# Reshaping a nanobody against ribosomal protein uL18

Our target is the bacterial large ribosomal subunit protein uL18: MRSVKLKKEQYLRRRKRSKKPFPVSGEYRLCVYKSAKHIEAQIIDDFNQTTLVAASSKEKAFSKEKINKSELASLVGKSLSERAKAKKVKKVYFDRNGFRYHGRIKSFAEASRKGGLEF

Our starting binder is a nanobody: QVQLVESGGGLVQAGGSLRLSCAASESISSFEIMGWFRQAPGPEREFVATIRKDGGRTYYRNSVKGRFTISRDNAKNTVYLQMNNMKPEDTAVYYCAALRRNPSNPSRLNSYWGQGTQVTVSS

A model of the two together, with the target as the first chain:
């Protein structure tokens, strides 16, 4: 008799292979944070408590940029949207984290929308 | 302590309708997002529908679009799921869920879950 243990192991392997990141919580949250020098953002699956993508002006790719803070925010938004596209993330809920929709936050959001995020 | 209590589950024939209710112990305006998830026999809970606060944007699993409608009634602290044209594959335990901003760390949302209500659709 083929053991129940072997059939269970085959089942678990198939299940592991099919366990690809797909939105199981319905809506992802685009959360932004800014400080005096930096802007950071994440796309979060809150029901599963995972971060799907992130981008930050602290990354080395931005450390040599001689641009104002609004332009830097636009670059971060572009980078985030490119990473989101690679993960097939398109529709999000924009959480301004208490910040007003103007200035650096607006620059970030418009660049993210131009890059394909919908919010 | 936040409590979410589902009701309205039961047995319905295919093509029928059922309305689920989720009563919250606190004002539902305090939650950024509320929604419904379901779990059929098997390990994973799948999303069904979500609604954001303040007349908010709704979002549906593709297989229920046009058949299910999520809504909220702030005066009754209740979120509803109207399920029409039900199919056997809709059979599951349905869970209410809510997300509320963590007051100590506003970038985090705390999650709350109900105990679930059984919905069975017979052929």
């Amino acid at each position: 008799m083929r053991s129940v243990k072997l059939k269970k192991e085959q089942y678990l392997r198939r299940r592991k292979r099919s366990k690809k990141p797909f939105p199981v919580s319905g809506e992802y949250r685009l959360c932004v944070y800014k400080s005096a020098k930096h802007i950071e953002a994440q796309i979060i699956d809150d029901f599963n408590q995972t971060t799907l993508v992130a981008a930050s002006s602290k990354e080395k790719a931005f450390s040599k940029e001689k641009i104002n803070k609004s332009e830097l925010a636009s670059l971060v938004g572009k980078s985030l949207s490119e990473r989101a596209k690679a993960k097939k993330v398109k529709k999000v809920y924009f959480d301004r984290n208490g910040f007003r929709y103007h200035g650096r936050i607006k620059s970030f959001a418009e660049a993210s929308r131009k890059g394909g995020l919908e919010f | 302590q936040v409590q979410l209590v589902e009701s309205g589950g039961g047995l319905v024939q295919a093509g029928g309708s059922l309305r689920l209710s989720c009563a919250a112990s606190e004002s539902i305006s305090s939650f950024e997002i509320m929604g419904w998830f379901r779990q059929a026999p098997g390990p994973e809970r799948e999303f069904v529908a979500t609604i954001r606060k303040d007349g908010g944007r709704t979002y549906y699993r593709n297989s229920v679009k046009g058949r299910f409608t999520i809504s909220r009634d702030n005066a009754k602290n209740t979120v509803y799921l109207q399920m029409n044209n039900m199919k056997p594959e809709d059979t599951a335990v349905y869970y209410c869920a809510a997300l509320r901003r963590n007051p100590s760390n506003p970038s985090r949302l705390n999650s709350y879950w109900g105990q679930g209500t059984q919905v069975t659709v017979s052929s």

The site spans several target strands and neighbouring loops. The binder's CDR1 and CDR2 meet target Tyr93, CDR3 reaches target Arg29 and Asp46, and framework and CDR3 residues gather around target Phe47. Numbering is sequential along each chain, with no antibody scheme. Every structure and binding outcome here is computed, not measured.

## Trial 1: Y59N

We begin in CDR2 with Y59N, which is predicted to improve binding. The tyrosine lies against target Gly26, Glu27 and Lys91. Asparagine gives up Lys91, keeps a hydrogen bond to the Gly26 backbone and adds one to Glu27. The pose shifts, and binder Thr50 also bonds to that glutamate, so a better polar fit may explain the gain. This variant becomes the incumbent, our best design so far.

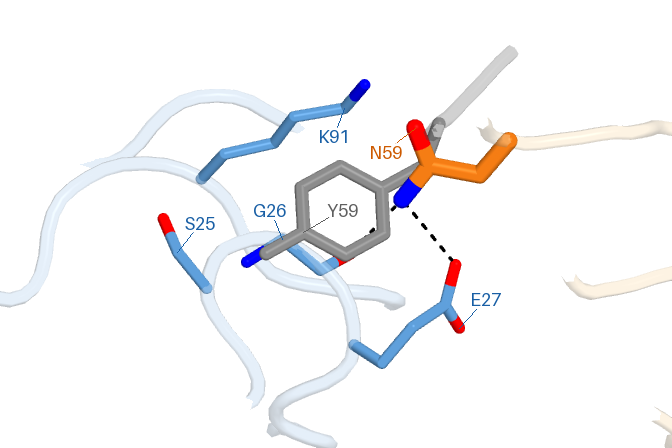
Y59N beside target Gly26, Glu27 and Lys91, with the old side chain gray, the new one orange and target residues blue. These views use one predicted model apiece and draw its polar contacts as dashes; the description keeps to bonds found in a majority of the models.

## Trial 2: T50H, N59F, R101H and S107M

Together, T50H, N59F, R101H and S107M outperform the incumbent in silico. Met107 keeps the serine's backbone hydrogen bond to target Arg29, while its long, flexible side chain spreads over target Cys31, Tyr33, Glu40 and Gln42. In a shifted pose, His50 bonds to the backbone of target Glu27, and binder Arg57 gains a salt bridge to its side chain.

Phe59 rests on target Gly26 and Glu27 without the asparagine's hydrogen bonds. His101 has no stable contact, shedding both a salt bridge to target Asp95 and a possible repulsion from Arg29. We cannot divide the credit here, and all four changes carry forward.

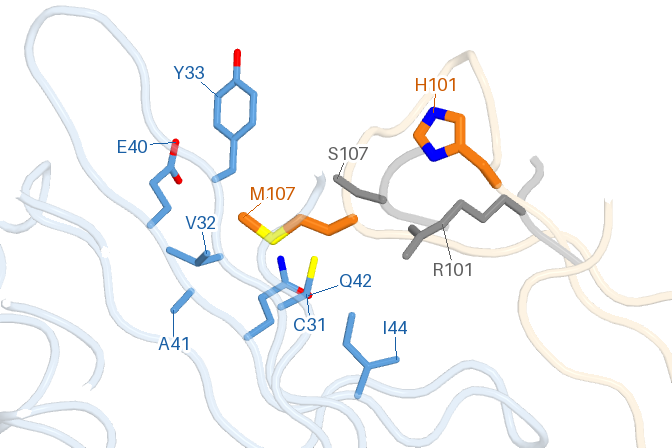
S107M and R101H, with target Cys31, Tyr33, Glu40 and Gln42.

## Trial 3: P106R

P106R, in CDR3, gives a poorer predicted binder. Proline sits against target Tyr33 and hydrogen-bonds through its backbone to target Asn97, whereas arginine only grazes Arg29, Cys31 and Asn97. Neighbouring Met107 also loses target Glu40. The rigid ring may help hold this loop in shape, and we keep it.

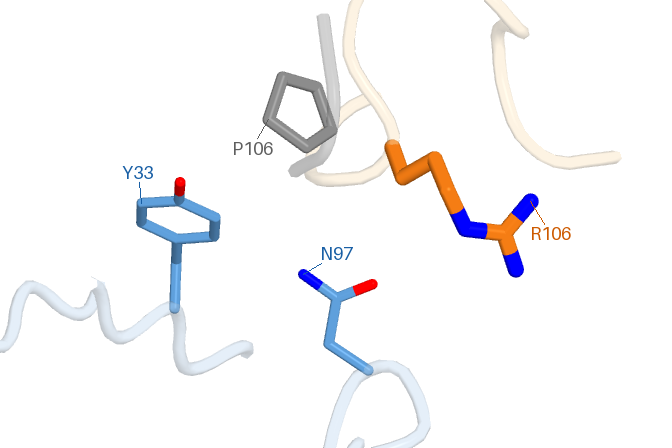
P106R near target Tyr33 and Asn97.

## Trial 4: L99V

With L99V, the nanobody is predicted to bind much more weakly. This CDR3 leucine touches target Asp46 and Phe47; the shorter valine meets target Phe22 instead. The pose moves, and binder Arg52 loses its salt bridge to target Glu27. Hydrophobicity alone seems insufficient without the leucine's shape.

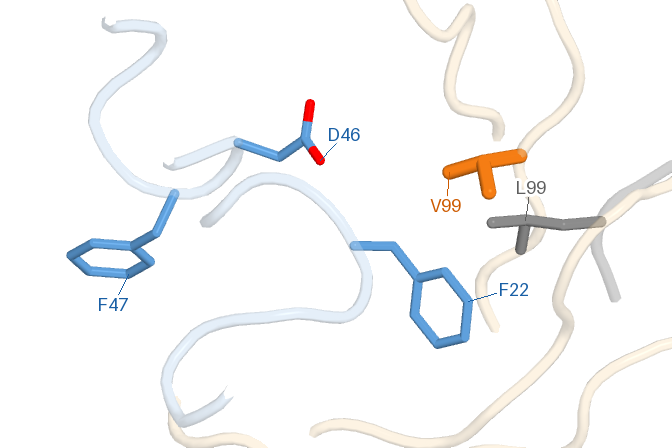
L99V with target Phe22, Asp46 and Phe47.

## Trial 5: H50W, R52F, L99V and M107N

Combining H50W, R52F, L99V and M107N is predicted to impair binding severely. In the incumbent, His50 and Arg52 bond to target Glu27, Leu99 meets target Phe47, and Met107 covers the strands. The variant cannot be placed reliably, so its contacts offer no explanation. L99V is already unfavourable alone, and the other changes cannot be judged separately.

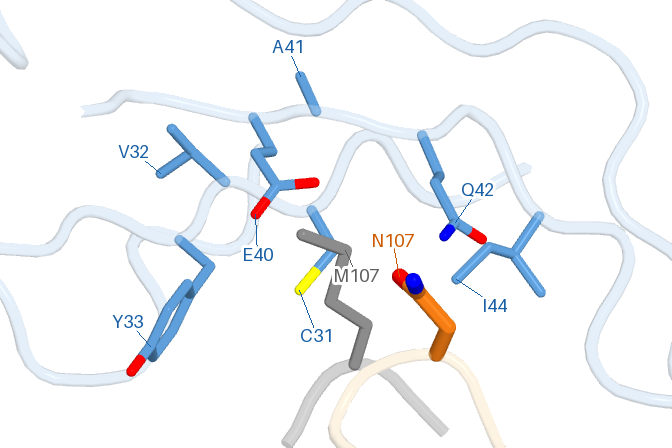
M107N near target Cys31, Tyr33, Glu40 and Gln42, with the variant laid onto the incumbent's pose.

## Trial 6: L109Y

L109Y, in CDR3, is predicted to bind more tightly. Tyrosine preserves the leucine's packing against target Arg29 and Asp46, adding a hydrogen bond to Arg29 and a backbone hydrogen bond to target Gln49. Next door, binder Arg108 gains contact with target Ile44. A ring with a polar tip plausibly suits this charged patch, because it can both pack and bond. Tyr109 joins the incumbent.

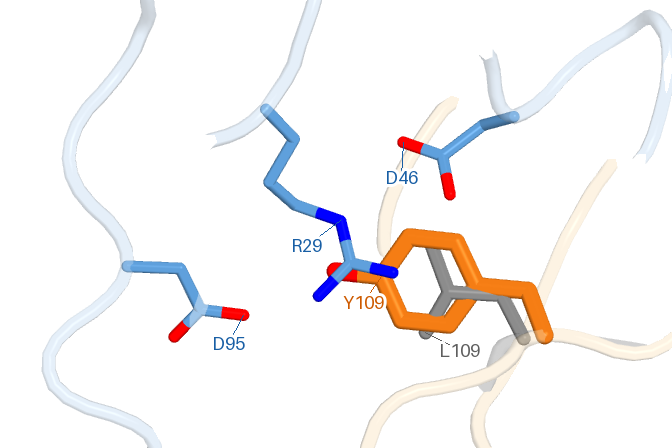
L109Y with target Arg29, Asp46 and Asp95.

## Trial 7: D54I

Back in CDR2, D54I underperforms in silico. Aspartate touches target Tyr93 and hydrogen-bonds to it, a bond that isoleucine's side chain cannot make. The binder repositions, leaving Ile54 only brushing the target from Ser18 to Pro21. The polar contact may help locate CDR2, and Asp54 stays.

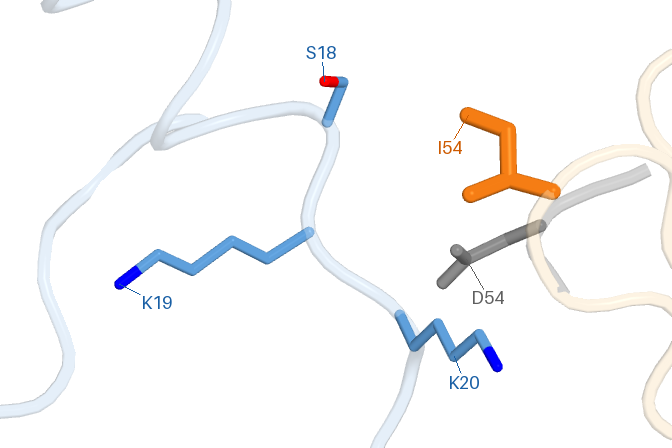
D54I near target Ser18, Lys19 and Lys20, with the old binder laid onto the new pose.

## Trial 8: I33N

The CDR1 change I33N yields a far poorer predicted binder. Isoleucine leans on target Asp46 and Phe47, while asparagine retains only the latter. As the pose shifts, binder His50 and Arg52 lose their bonds to the backbone of target Glu27. A polar amide is probably a poor substitute for hydrocarbon beside the target's aromatic ring.

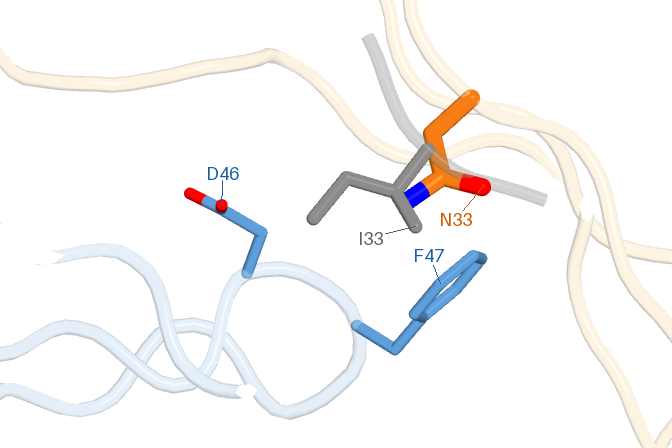
I33N beside target Asp46 and Phe47.

## Trial 9: S111Y

S111Y is predicted to impair binding sharply. The small CDR3 serine hydrogen-bonds to target Gln49. Tyrosine contacts both Gln49 and Asp46 and bonds to the Asp46 backbone, which sounds attractive. Elsewhere, however, binder Ile33, Ala97 and Arg108 lose target Asp46, Phe47 and Ile44, respectively. The larger ring may make its contacts at its neighbours' expense.

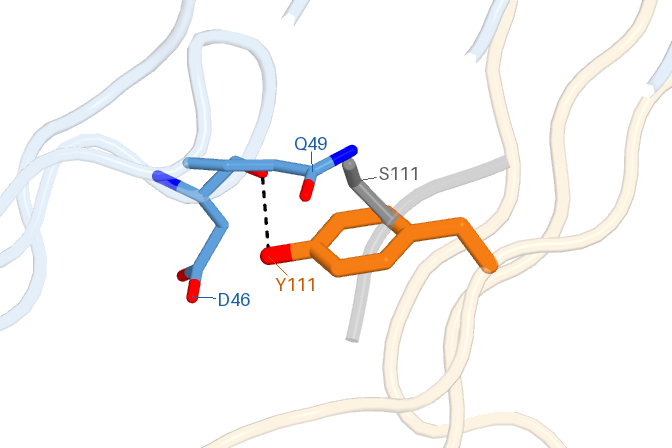
S111Y with target Asp46 and Gln49.

## Trial 10: H50T, M107S, R108K and Y109L

The set H50T, M107S, R108K and Y109L underperforms in silico by a wide margin. Thr50 lacks the histidine's bond to target Glu27, Ser107 lacks the methionine's strand packing, and Leu109 lacks the tyrosine's hydrogen bonds. Lys108 keeps the positive charge but trades target Ile44, Gln49 and Thr51 for a glancing contact with Arg29. The pose also moves, and no single change can take the blame.

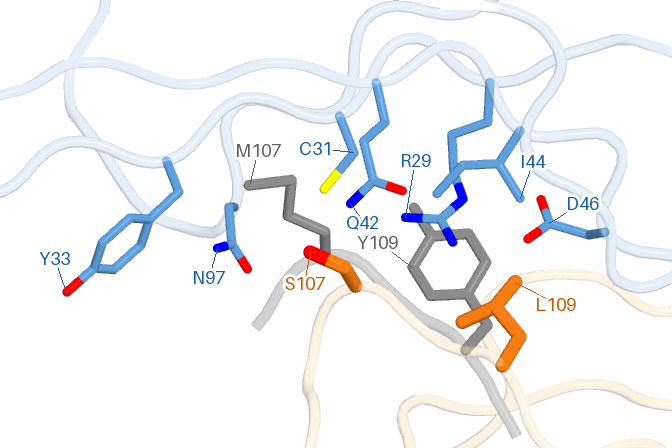
M107S and Y109L with target Arg29, Cys31, Tyr33, Gln42 and Asp46.

## Trial 11: M107T

M107T alone is predicted to bind far more weakly. The backbone bond to target Arg29 survives, but the packing across target Cys31, Tyr33, Glu40 and Gln42 disappears and the binder shifts. This isolates position 107 and suggests that long, nonpolar reach matters, something serine and asparagine also lack.

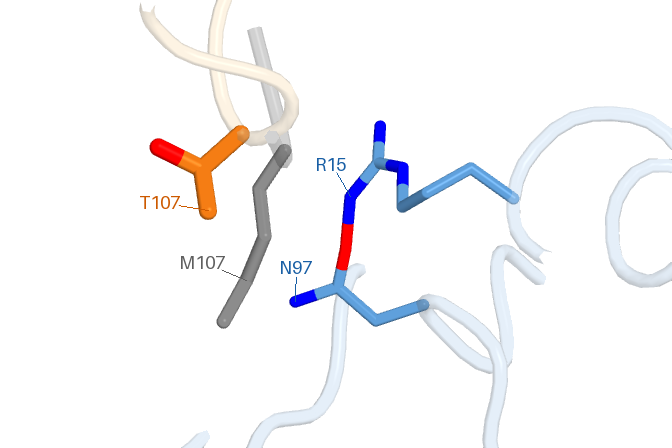
M107T with target Arg15 and Asn97, the old binder laid onto the new pose.

## Trial 12: R52N

R52N makes a poorer predicted binder. Arginine grips target Glu27 through a salt bridge and a bond to its backbone, and lies against target Tyr93. Asparagine, in an altered pose, touches target Pro21 and bonds to the Phe22 backbone. The arginine's contacts apparently outweigh the cost of sitting near positively charged target Arg29, and we retain it.

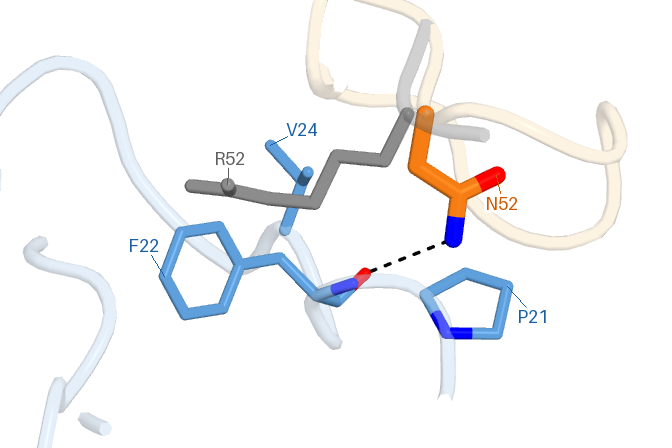
R52N near target Pro21, Phe22 and Val24, with the old binder laid onto the new pose.

## Trial 13: R52Y, F59V, R108K and S111R

Applied together, R52Y, F59V, R108K and S111R are predicted to impair binding greatly. Arg52 and Phe59 normally engage target Glu27, while Arg108 and Ser111 bond to target Gln49. Disturbing both regions may be too much, but no dependable pose emerges to show what the replacements do.

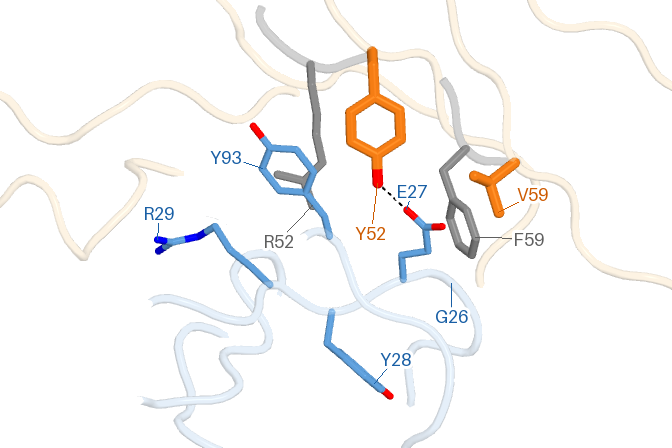
R52Y and F59V with target Gly26, Glu27, Arg29 and Tyr93.

## Trial 14: D54I, R57S, P106M and Y109A

A variant carrying D54I, R57S, P106M and Y109A is a much poorer predicted binder. It replaces the Asp54 that bonds to target Tyr93, the Arg57 that pairs with target Glu27, the Pro106 on target Tyr33 and the Tyr109 on target Arg29. Its placement is too uncertain to reveal new contacts, so cumulative loss is only a plausible explanation.

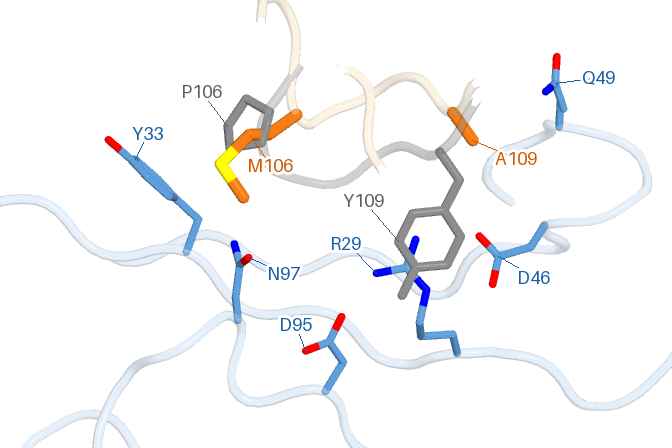
P106M and Y109A near target Arg29, Tyr33, Asp46 and Asn97, with the variant laid onto the incumbent's pose.

## Trial 15: L99F

L99F underperforms heavily in silico. Where leucine fits against target Asp46 and Phe47, phenylalanine scarcely reaches Asp46. The pose changes, and binder Ile33 loses both of those target residues. Since the smaller valine also fares badly, this position appears to need a particular size and shape.

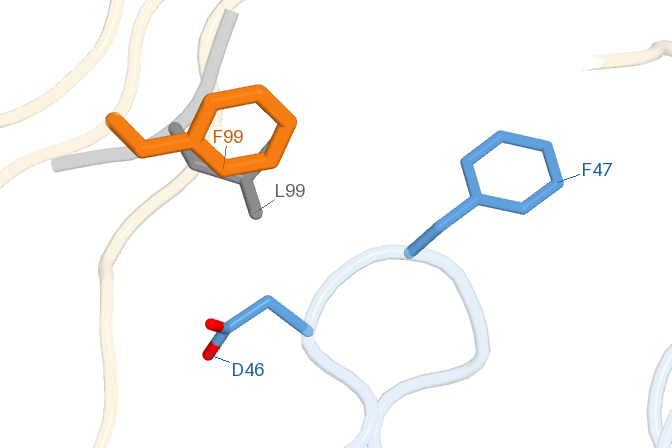
L99F beside target Asp46 and Phe47.

## The resulting design

The overall best is the incumbent from trial 6, which is predicted to bind far more tightly than the start and has a confidently modelled interface. Relative to the start, it carries T50H, Y59F, R101H, S107M and L109Y.

Here is its sequence: QVQLVESGGGLVQAGGSLRLSCAASESISSFEIMGWFRQAPGPEREFVAHIRKDGGRTFYRNSVKGRFTISRDNAKNTVYLQMNNMKPEDTAVYYCAALRHNPSNPMRYNSYWGQGTQVTVSS

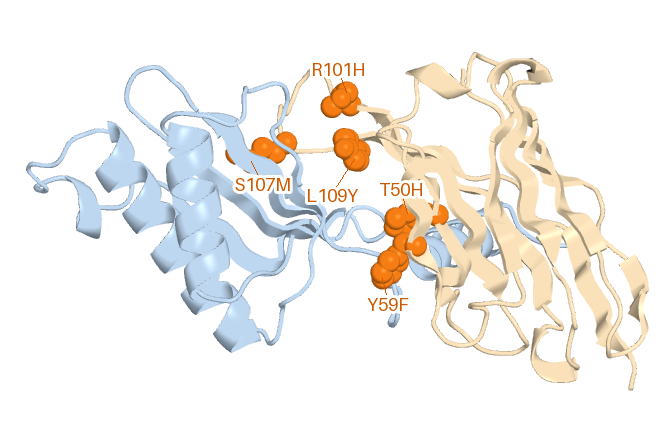
The whole complex, with the target pale blue, the binder pale orange and side chains that differ from the start as orange spheres.

## What uL18 wants from a binder

Around target Asp46 and Phe47, the predictions favor closely fitted aliphatic side chains, isoleucine at binder position 33 and leucine at 99. Binder Phe37, Ala97 and Trp113 complete this patch, though no trial tests them.

Across the target's strands, they favor a long, nonpolar methionine at 107, with proline before it. At 109 they prefer a tyrosine that both packs against and bonds to target Arg29, and at 111 a small serine facing target Gln49.

Near target Glu27 and Tyr93, they favor charged hydrogen-bonding partners, binder Arg52 and Asp54. Binder His50, Arg57 and Phe59 also make contacts here, as Arg108 does near target Ile44, but these residues are tested only in combinations.

The predictions argue against resizing Leu99, making position 33 polar, shortening Met107, putting arginine at 106, adding bulk at 111, or stripping CDR2 of its partners for target Glu27 and Tyr93. They also favor judging each change across the whole interface, since a new local contact can come with losses elsewhere.